# Editing a nanobody against ribonuclease VapC

The target is ribonuclease VapC from a bacterium of the Terrabacteria group.

Target sequence: MADLLVDTDVFVDHLRGHRSLTVGSDRLFYSTITRAELFAGRATQEDAVRLLLSPFAEVGVDRAIAERAGRLRRELAILLPDALIAATALERQLTLVTRNVGDFAPIPDLAVRQPD

Starting nanobody, numbered sequentially along the chain: QVQLVESGGGLVQAGGSLRLSCAASGRTSSINFMGWFRQAPGKEREFVAAIFVRFNILYYADSVKGRFTISRDNAKNTVYLQMNSLKPEDTAVYYCAANTRRTRYVRSPEEYEYWGQGTQVTVSS

The predicted pose of the binder on its target:
Amino acid sequence: MADLLVDTDVFVDHLRGHRSLTVGSDRLFYSTITRAELFAGRATQEDAVRLLLSPFAEVGVDRAIAERAGRLRRELAILLPDALIAATALERQLTLVTRNVGDFAPIPDLAVRQPD
Amino acid sequence: QVQLVESGGGLVQAGGSLRLSCAASGRTSSINFMGWFRQAPGKEREFVAAIFVRFNILYYADSVKGRFTISRDNAKNTVYLQMNSLKPEDTAVYYCAANTRRTRYVRSPEEYEYWGQGTQVTVSS
Repeated sequence: MADLLVDTDVFVDHLRGHRSLTVGSDRLFYSTITRAELFAGRATQEDAVRLLLSPFAEVGVDRAIAERAGRLRRELAILLPDALIAATALERQLTLVTRNVGDFAPIPDLAVRQPD
Repeated sequence: QVQLVESGGGLVQAGGSLRLSCAASGRTSSINFMGWFRQAPGKEREFVAAIFVRFNILYYADSVKGRFTISRDNAKNTVYLQMNSLKPEDTAVYYCAANTRRTRYVRSPEEYEYWGQGTQVTVSS
């Protein structure tokens, strides 16, 4: 049983209704960064985003996550939103679920998989 | 305000397949989750599968993952449970359920307001 951190791109597919996501016995988390990215969409329906996220657990960016993200960005030259997502997974011992596995591949010790 | 009617239960040999249907009527636009639970004699009702209908997010119990598939039709009022590779331990009354509220506990029967009458599934060895 793995606790999962779901990246923004996975949720975007479900707002459009084009793909399925399977939730087994795993607990699903998302970052407040993901909430911000979903709310930033030009045609965003905010109530739909709130409903979509409602069954999942939210993780905020605290000091430990922020500092680790800064180190990741400095050392690996990754974009700050990705660094914050990765740092969240690392600090909370979560497996990152994303379609963009290559963007996270350089990050040591980060468990990454694609959605089912 | 929401009515659920199950169908498709029956007797099947181990290793076989069945497809359950649950037709929803009434105020179906208020449904967030539709799901399947089952209850064997002398046991508590247990979660089988659910679908977050608006977003097509699927939930499965570990005991059925890979063998059962939940889906729904384009009319969005009927949910199916395709049950493959059936085992004697799958023998139970299967209930369709619907949830109209926000919840973090999609697998908990307490979170479902509306229930069907149940359909018997019996898997012989």

Every structure and outcome here comes from computed predictions, and none has been measured.

## 1. F33I and R107Y

In the starting binder, our first working design, Phe33 of CDR1 rests on target Pro55, and Arg107 of CDR3 hydrogen-bonds to the backbone of target Val23 and Gly24. The F33I and R107Y substitutions are predicted to reduce affinity sharply, and both are discarded. The mutant cannot be placed reliably on the target, so its contacts tell us nothing. Aromatic rings stack well on proline, and losing that pairing is one possible cause.

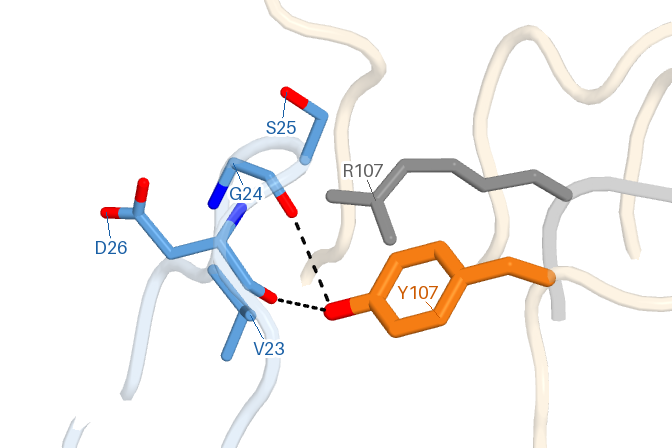
R107Y near target Val23 to Asp26, with the old side chain in gray, the new one in orange and target residues in blue. Each close-up shows one of several predicted models, with close polar atoms joined by dashes; the text follows the consensus of the predictions, so the two can differ.

## 2. N56R and R104P

Binder Asn56, in CDR2, touches target Ser20 and makes a backbone hydrogen bond with Leu21, while CDR3's Arg104 lies against target Pro55. According to the prediction, the N56R/R104P mutant binds worse than the working design, which stays. Arg56 keeps the old contacts and adds hydrogen bonds to the backbone of target Gly17 and His18, but Pro104 only grazes Ser54 and Pro55. Proline's short reach and rigidity may cost more than the new bonds repay.

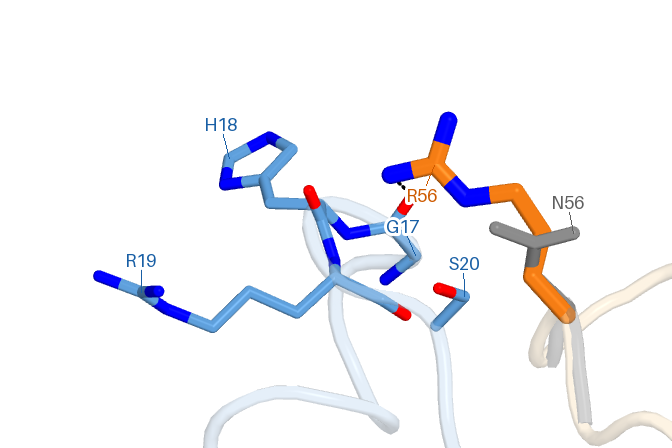
N56R beside target Gly17, His18, Arg19 and Ser20.

## 3. F52I and R102Y

Binder Phe52, in CDR2, covers target Leu51, Leu52 and Pro55, and CDR3's Arg102 runs along target Arg50, Leu51 and Ser54. In this model, F52I with R102Y appears to leave the binder much worse at binding, so neither is kept. No dependable complex emerges. Isoleucine may be too small to cover the hydrophobic patch, though the tyrosine could also be responsible.

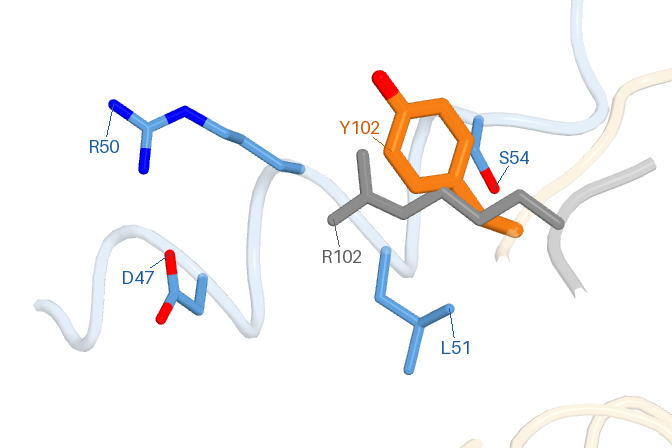
R102Y with target Asp47, Arg50, Leu51 and Ser54.

## 4. F52I and L58Y

The same edit to binder Phe52 now accompanies one at Leu58, a CDR2 residue that touches target Ser20 and pairs backbone to backbone with Leu21 and Val23, like a strand in a sheet. Note: F52I with L58Y is expected to weaken the complex greatly, and the pair is dropped. Again the binder's position is uncertain. Two large losses sharing F52I cast suspicion on it without isolating it.

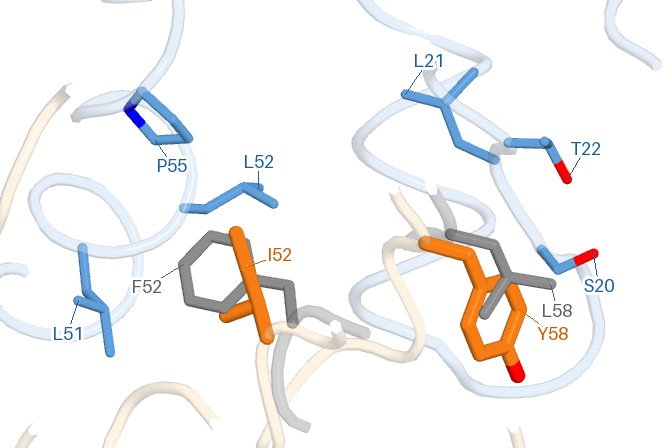
L58Y and F52I with target Ser20 to Thr22, Leu51, Leu52 and Pro55.

## 5. R102Q and R104K

Both edits replace CDR3 arginines: Arg102, along target Arg50, Leu51 and Ser54, and Arg104, against target Pro55. By prediction, the R102Q/R104K mutant should bind more tightly, and it becomes the working design. Gln102 keeps its contacts with Leu51 and Ser54 but leaves Arg50. Lys104 still touches Pro55 and now hydrogen-bonds to the backbone of target Ser54 and Phe56. Lysine's amino group suits backbone carbonyls, and neutral glutamine avoids setting two positive charges together; either could explain the gain.

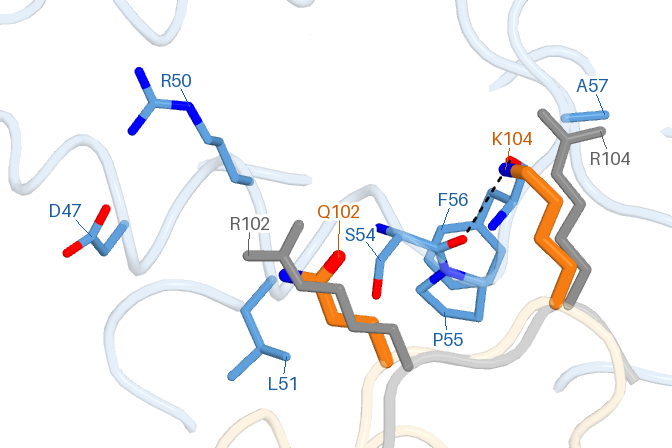
R104K and R102Q with target Asp47, Arg50, Leu51 and Ser54 to Ala57.

## 6. N32L and R107L

Binder Asn32, in CDR1, touches target Leu51, and Arg107 bonds to the backbone of target Val23 and Gly24. The N32L and R107L substitutions enhance predicted affinity, and both join the working design. Leu32 still meets Leu51, while Leu107 makes no lasting contact. Binder Asn56 also loses its hold on target Ser20 and Leu21, and binder Phe55 no longer presses against target His14. A better hydrophobic match at Leu51 may outweigh these losses. Arginine's bonds at 107 seem dispensable.

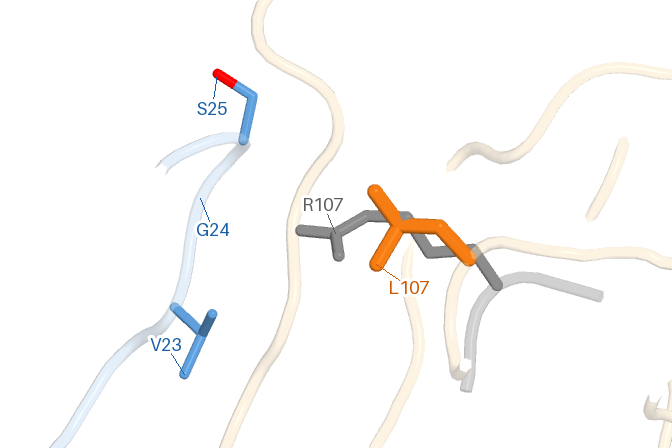
R107L near target Val23, Gly24 and Ser25.

## 7. R54F and Y59A

In CDR2, Arg54 contacts target Ala48 and Tyr59 leans on target Val23. According to the prediction, the R54F/Y59A mutant binds far worse than the working design and is set aside. It has no trustworthy binding mode to inspect. Alanine probably leaves Val23 uncovered, and a rigid ring may not fit where flexible Arg54 did.

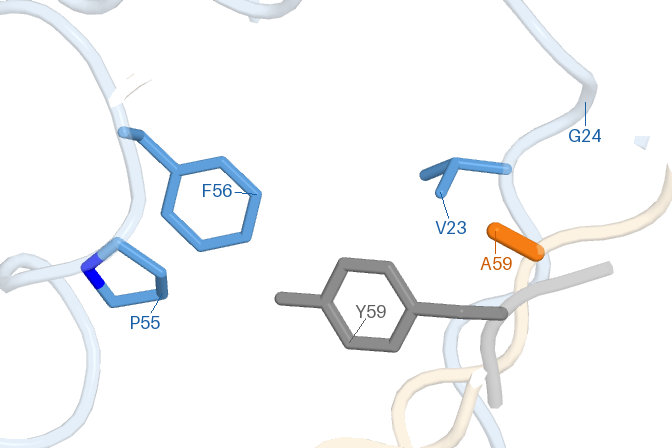
Y59A with target Val23, Gly24, Pro55 and Phe56.

## 8. F33W and Y59V

This mutant enlarges binder Phe33, on target Pro55, and shrinks binder Tyr59, on target Val23. In this model, F33W with Y59V appears to leave the binder much poorer at binding, and neither edit is retained. Both new residues keep the old partners, and the binder's framework Tyr60 even gains a backbone hydrogen bond with target Ser25. The contacts do not explain the loss, although both mutants with a smaller residue at 59 have fared badly.

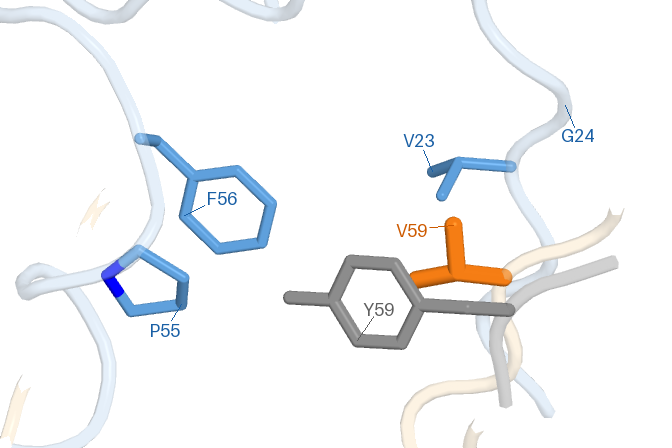
Y59V with target Val23, Gly24, Pro55 and Phe56.

## 9. N56D and Y59W

Binder Asn56 by now only brushes target His14, while Tyr59 still rests on target Val23. Note: N56D with Y59W is expected to strengthen the complex, and this mutant becomes the working design. Asp56 stays peripheral, skimming His14 and Leu21, but Trp59 spans target Val23, Pro55 and Phe56. Binder Tyr60 shifts its backbone pairing from Val23 to Gly24 and Ser25. The large indole bridging two target loops is a plausible reason, though Asp56 may contribute.

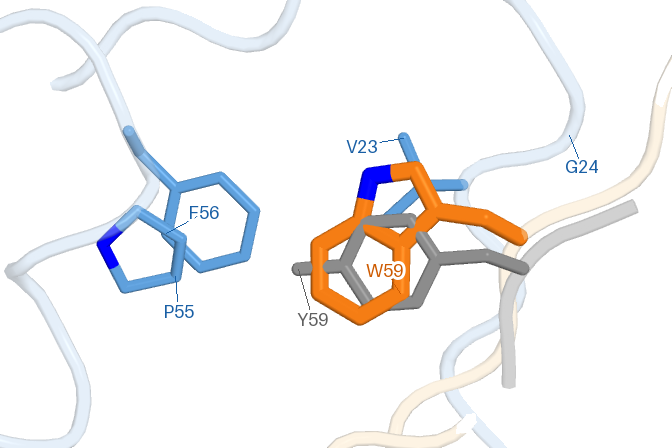
Y59W with target Val23, Gly24, Pro55 and Phe56.

## 10. R54G and K104T

Binder Arg54 touches target Ala48, and Lys104 bonds to the backbone of target Ser54 and Phe56. By prediction, the R54G/K104T mutant should bind less tightly than the working design, which stands. Gly54 loses steady contact, and Thr104 touches Pro55 without making the hydrogen bonds, probably because it is too short. A new contact between binder Leu107 and target Ser25 apparently does not compensate.

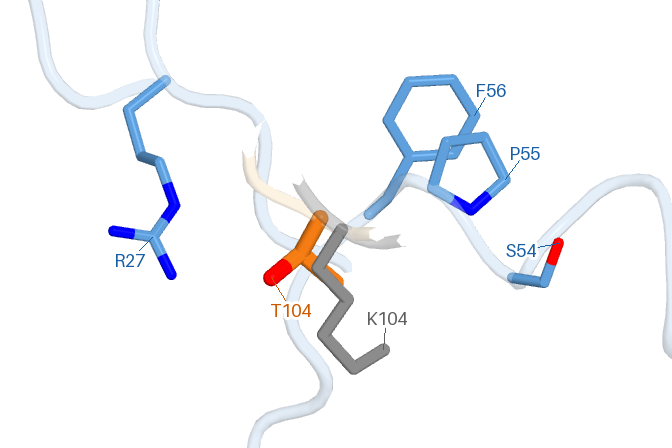
K104T with target Arg27, Ser54, Pro55 and Phe56.

## 11. I57N and L58I

In CDR2, Ile57 nestles among target His14, Leu21 and Phe56, while Leu58 pairs with the backbone of target Leu21 and Val23 and touches Thr22. The I57N and L58I substitutions greatly reduce predicted affinity and are not carried forward. The model finds no convincing placement for this mutant. Burying a polar amide in a largely hydrophobic pocket is a likely cost, and isoleucine's branching may add to it.

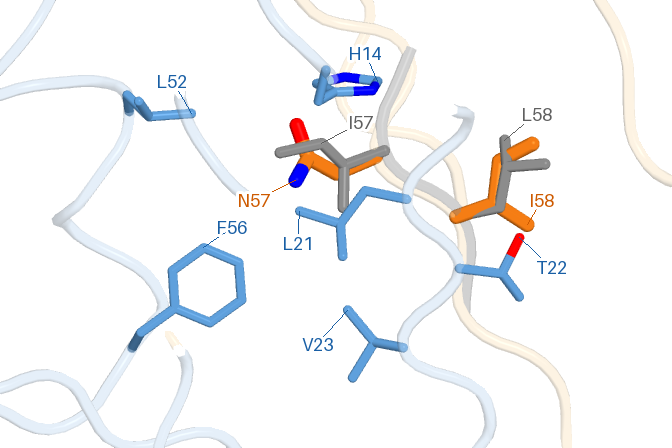
I57N and L58I, overlaid on the earlier design's pose, with target His14, Leu21 to Val23, Leu52 and Phe56.

## 12. F52S and L58W

These edits put a small polar group in place of binder Phe52, over target Leu51, Leu52 and Pro55, and a bulky ring in place of Leu58, along target Leu21 to Val23. According to the prediction, the F52S/L58W mutant binds far worse, so the working design remains. The binding geometry is again unresolved. Serine offers little to a hydrophobic patch, and tryptophan might crowd the paired backbones.

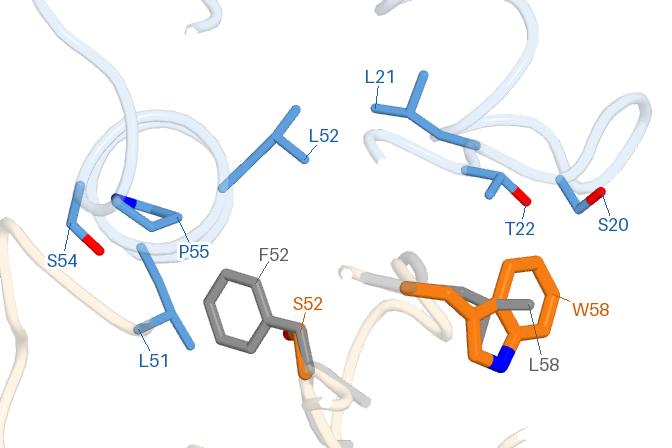
L58W and F52S with target Ser20 to Thr22, Leu51, Leu52, Ser54 and Pro55.

## 13. F52L and L58I

The same two binder positions, facing the target's Leu51 patch and Leu21 loop, now receive aliphatic replacements. In this model, F52L with L58I appears to leave the binder much worse at binding, and both are rejected. Of Phe52's partners, binder Leu52 reaches only target Leu51. Ile58 keeps the backbone pairing but loses target Thr22. Binder Arg54 and Asp56 gain contacts, while Ile57, Tyr60 and Lys104 lose some. Hydrophobicity alone seems insufficient here; shape probably matters too.

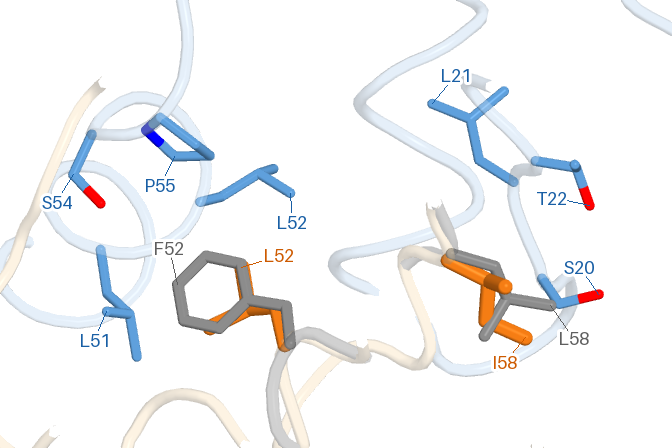
L58I and F52L with target Ser20 to Thr22, Leu51, Leu52, Ser54 and Pro55.

## 14. F55W and I57L

Binder Phe55, in CDR2, sits among the target's helical Leu15, Ala48, Leu51 and Leu52, its backbone bonded to His14. Binder Ile57 meets target His14, Leu21 and Phe56. Note: F55W with I57L is expected to weaken the complex severely, and the working design is unchanged. Both replacements keep these contacts, and Leu57 adds target Leu52. However, binder Phe52 loses target Leu52, Leu58 loses Thr22, and Tyr60 loses its bond to Gly24. The altered shapes may push neighboring residues out of place.

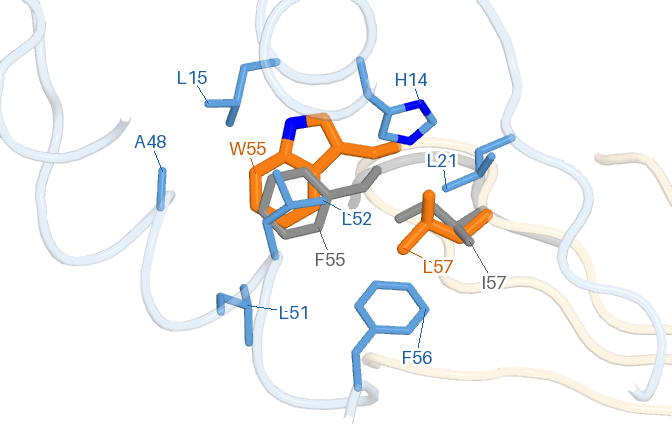
F55W and I57L with target His14, Leu15, Leu21, Ala48, Leu51, Leu52 and Phe56.

## 15. F52A and F55M

These edits remove both CDR2 rings that share target Leu51 and Leu52. By prediction, the F52A/F55M mutant should bind far less tightly than the working design, and it is discarded. Ala52 makes no sustained contact, and Met55 keeps the His14 bond and both leucines but misses target Leu15 and Ala48. Despite some gains elsewhere, binder Leu32 and Gln102 also slip off Leu51, suggesting that the rings help seat the other loops.

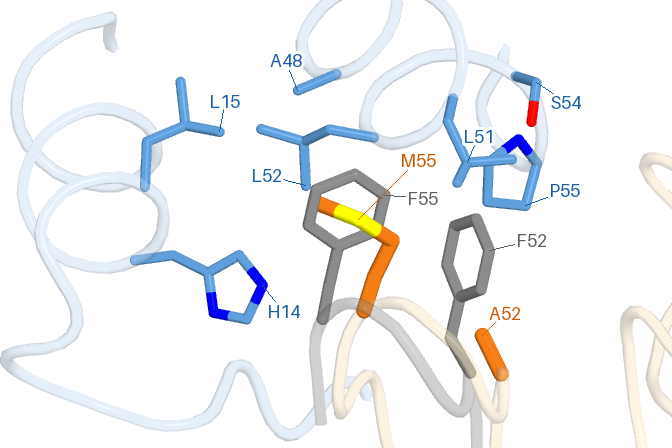
F55M and F52A with target His14, Leu15, Ala48, Leu51, Leu52, Ser54 and Pro55.

## 16. L58Y and T103S

Binder Leu58 lies along target Leu21 to Val23, whereas CDR3's Thr103 only skims target Ser54 and Pro55. The L58Y and T103S substitutions sharply reduce predicted affinity, so neither is adopted. Ser103 is as marginal as threonine was. Tyr58 extends the backbone pairing to target Gly24 but loses Thr22. Binder Asp56 regains target Ser20 and Leu21, while Phe55 loses target Leu15 and Ile57 loses His14. Tyrosine is the likelier cause, perhaps by shifting CDR2 and loosening its hydrophobic contacts.

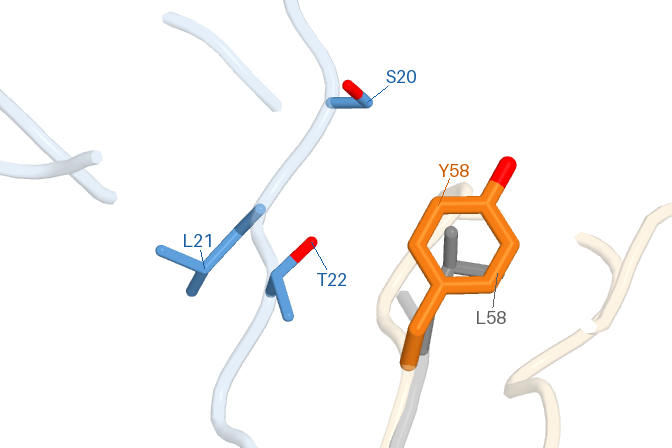
L58Y with target Ser20, Leu21 and Thr22.

## The resulting design

The best design is mutant 9, carrying N32L, N56D, Y59W, R102Q, R104K and R107L. It is predicted to bind far better than the starting nanobody, with a confidently modelled interface.

Final sequence: QVQLVESGGGLVQAGGSLRLSCAASGRTSSILFMGWFRQAPGKEREFVAAIFVRFDILWYADSVKGRFTISRDNAKNTVYLQMNSLKPEDTAVYYCAANTRQTKYVLSPEEYEYWGQGTQVTVSS

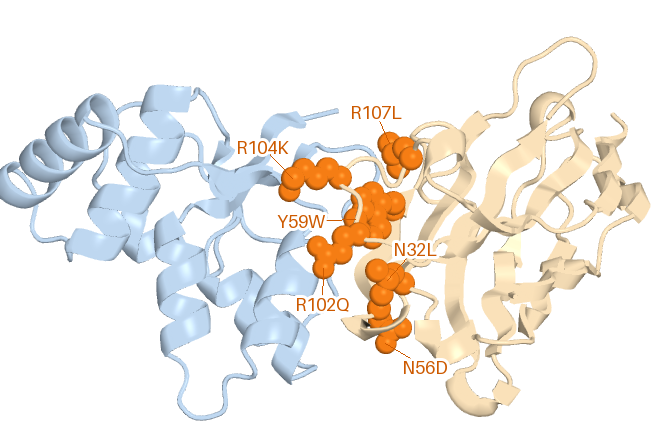
The whole complex, with the target in pale blue, the binder in pale orange and side chains that differ from the start as orange spheres.

## What this target wants from a binder

The predictions favor a hydrophobic, closely fitted CDR2, though paired edits make each single-position preference an inference. Binder positions 52 and 55 suit phenylalanine, covering the target surface around Leu51 and Leu52. Position 57 suits isoleucine, against target Leu21 and Phe56, and position 59 suits tryptophan, bridging target Val23, Pro55 and Phe56. Binder Leu58 and Tyr60 pair their backbones with the target's Leu21 to Ser25 stretch, and Asp62 hydrogen-bonds to Ser25.

Around this core, the favored binder has Leu32 and neutral Gln102 against target Leu51, Phe33 on Pro55, Arg54 by Ala48, and Lys104 reaching the backbone of Ser54 and Phe56. Positions 56 and 107 appear to need little target contact.

The predictions argue against shrinking binder residues 52, 59 or 104, making 57 polar, or replacing Phe33, Phe55 or Leu58, even with similar side chains. Extra hydrogen bonds do not seem to repay a disturbed hydrophobic fit.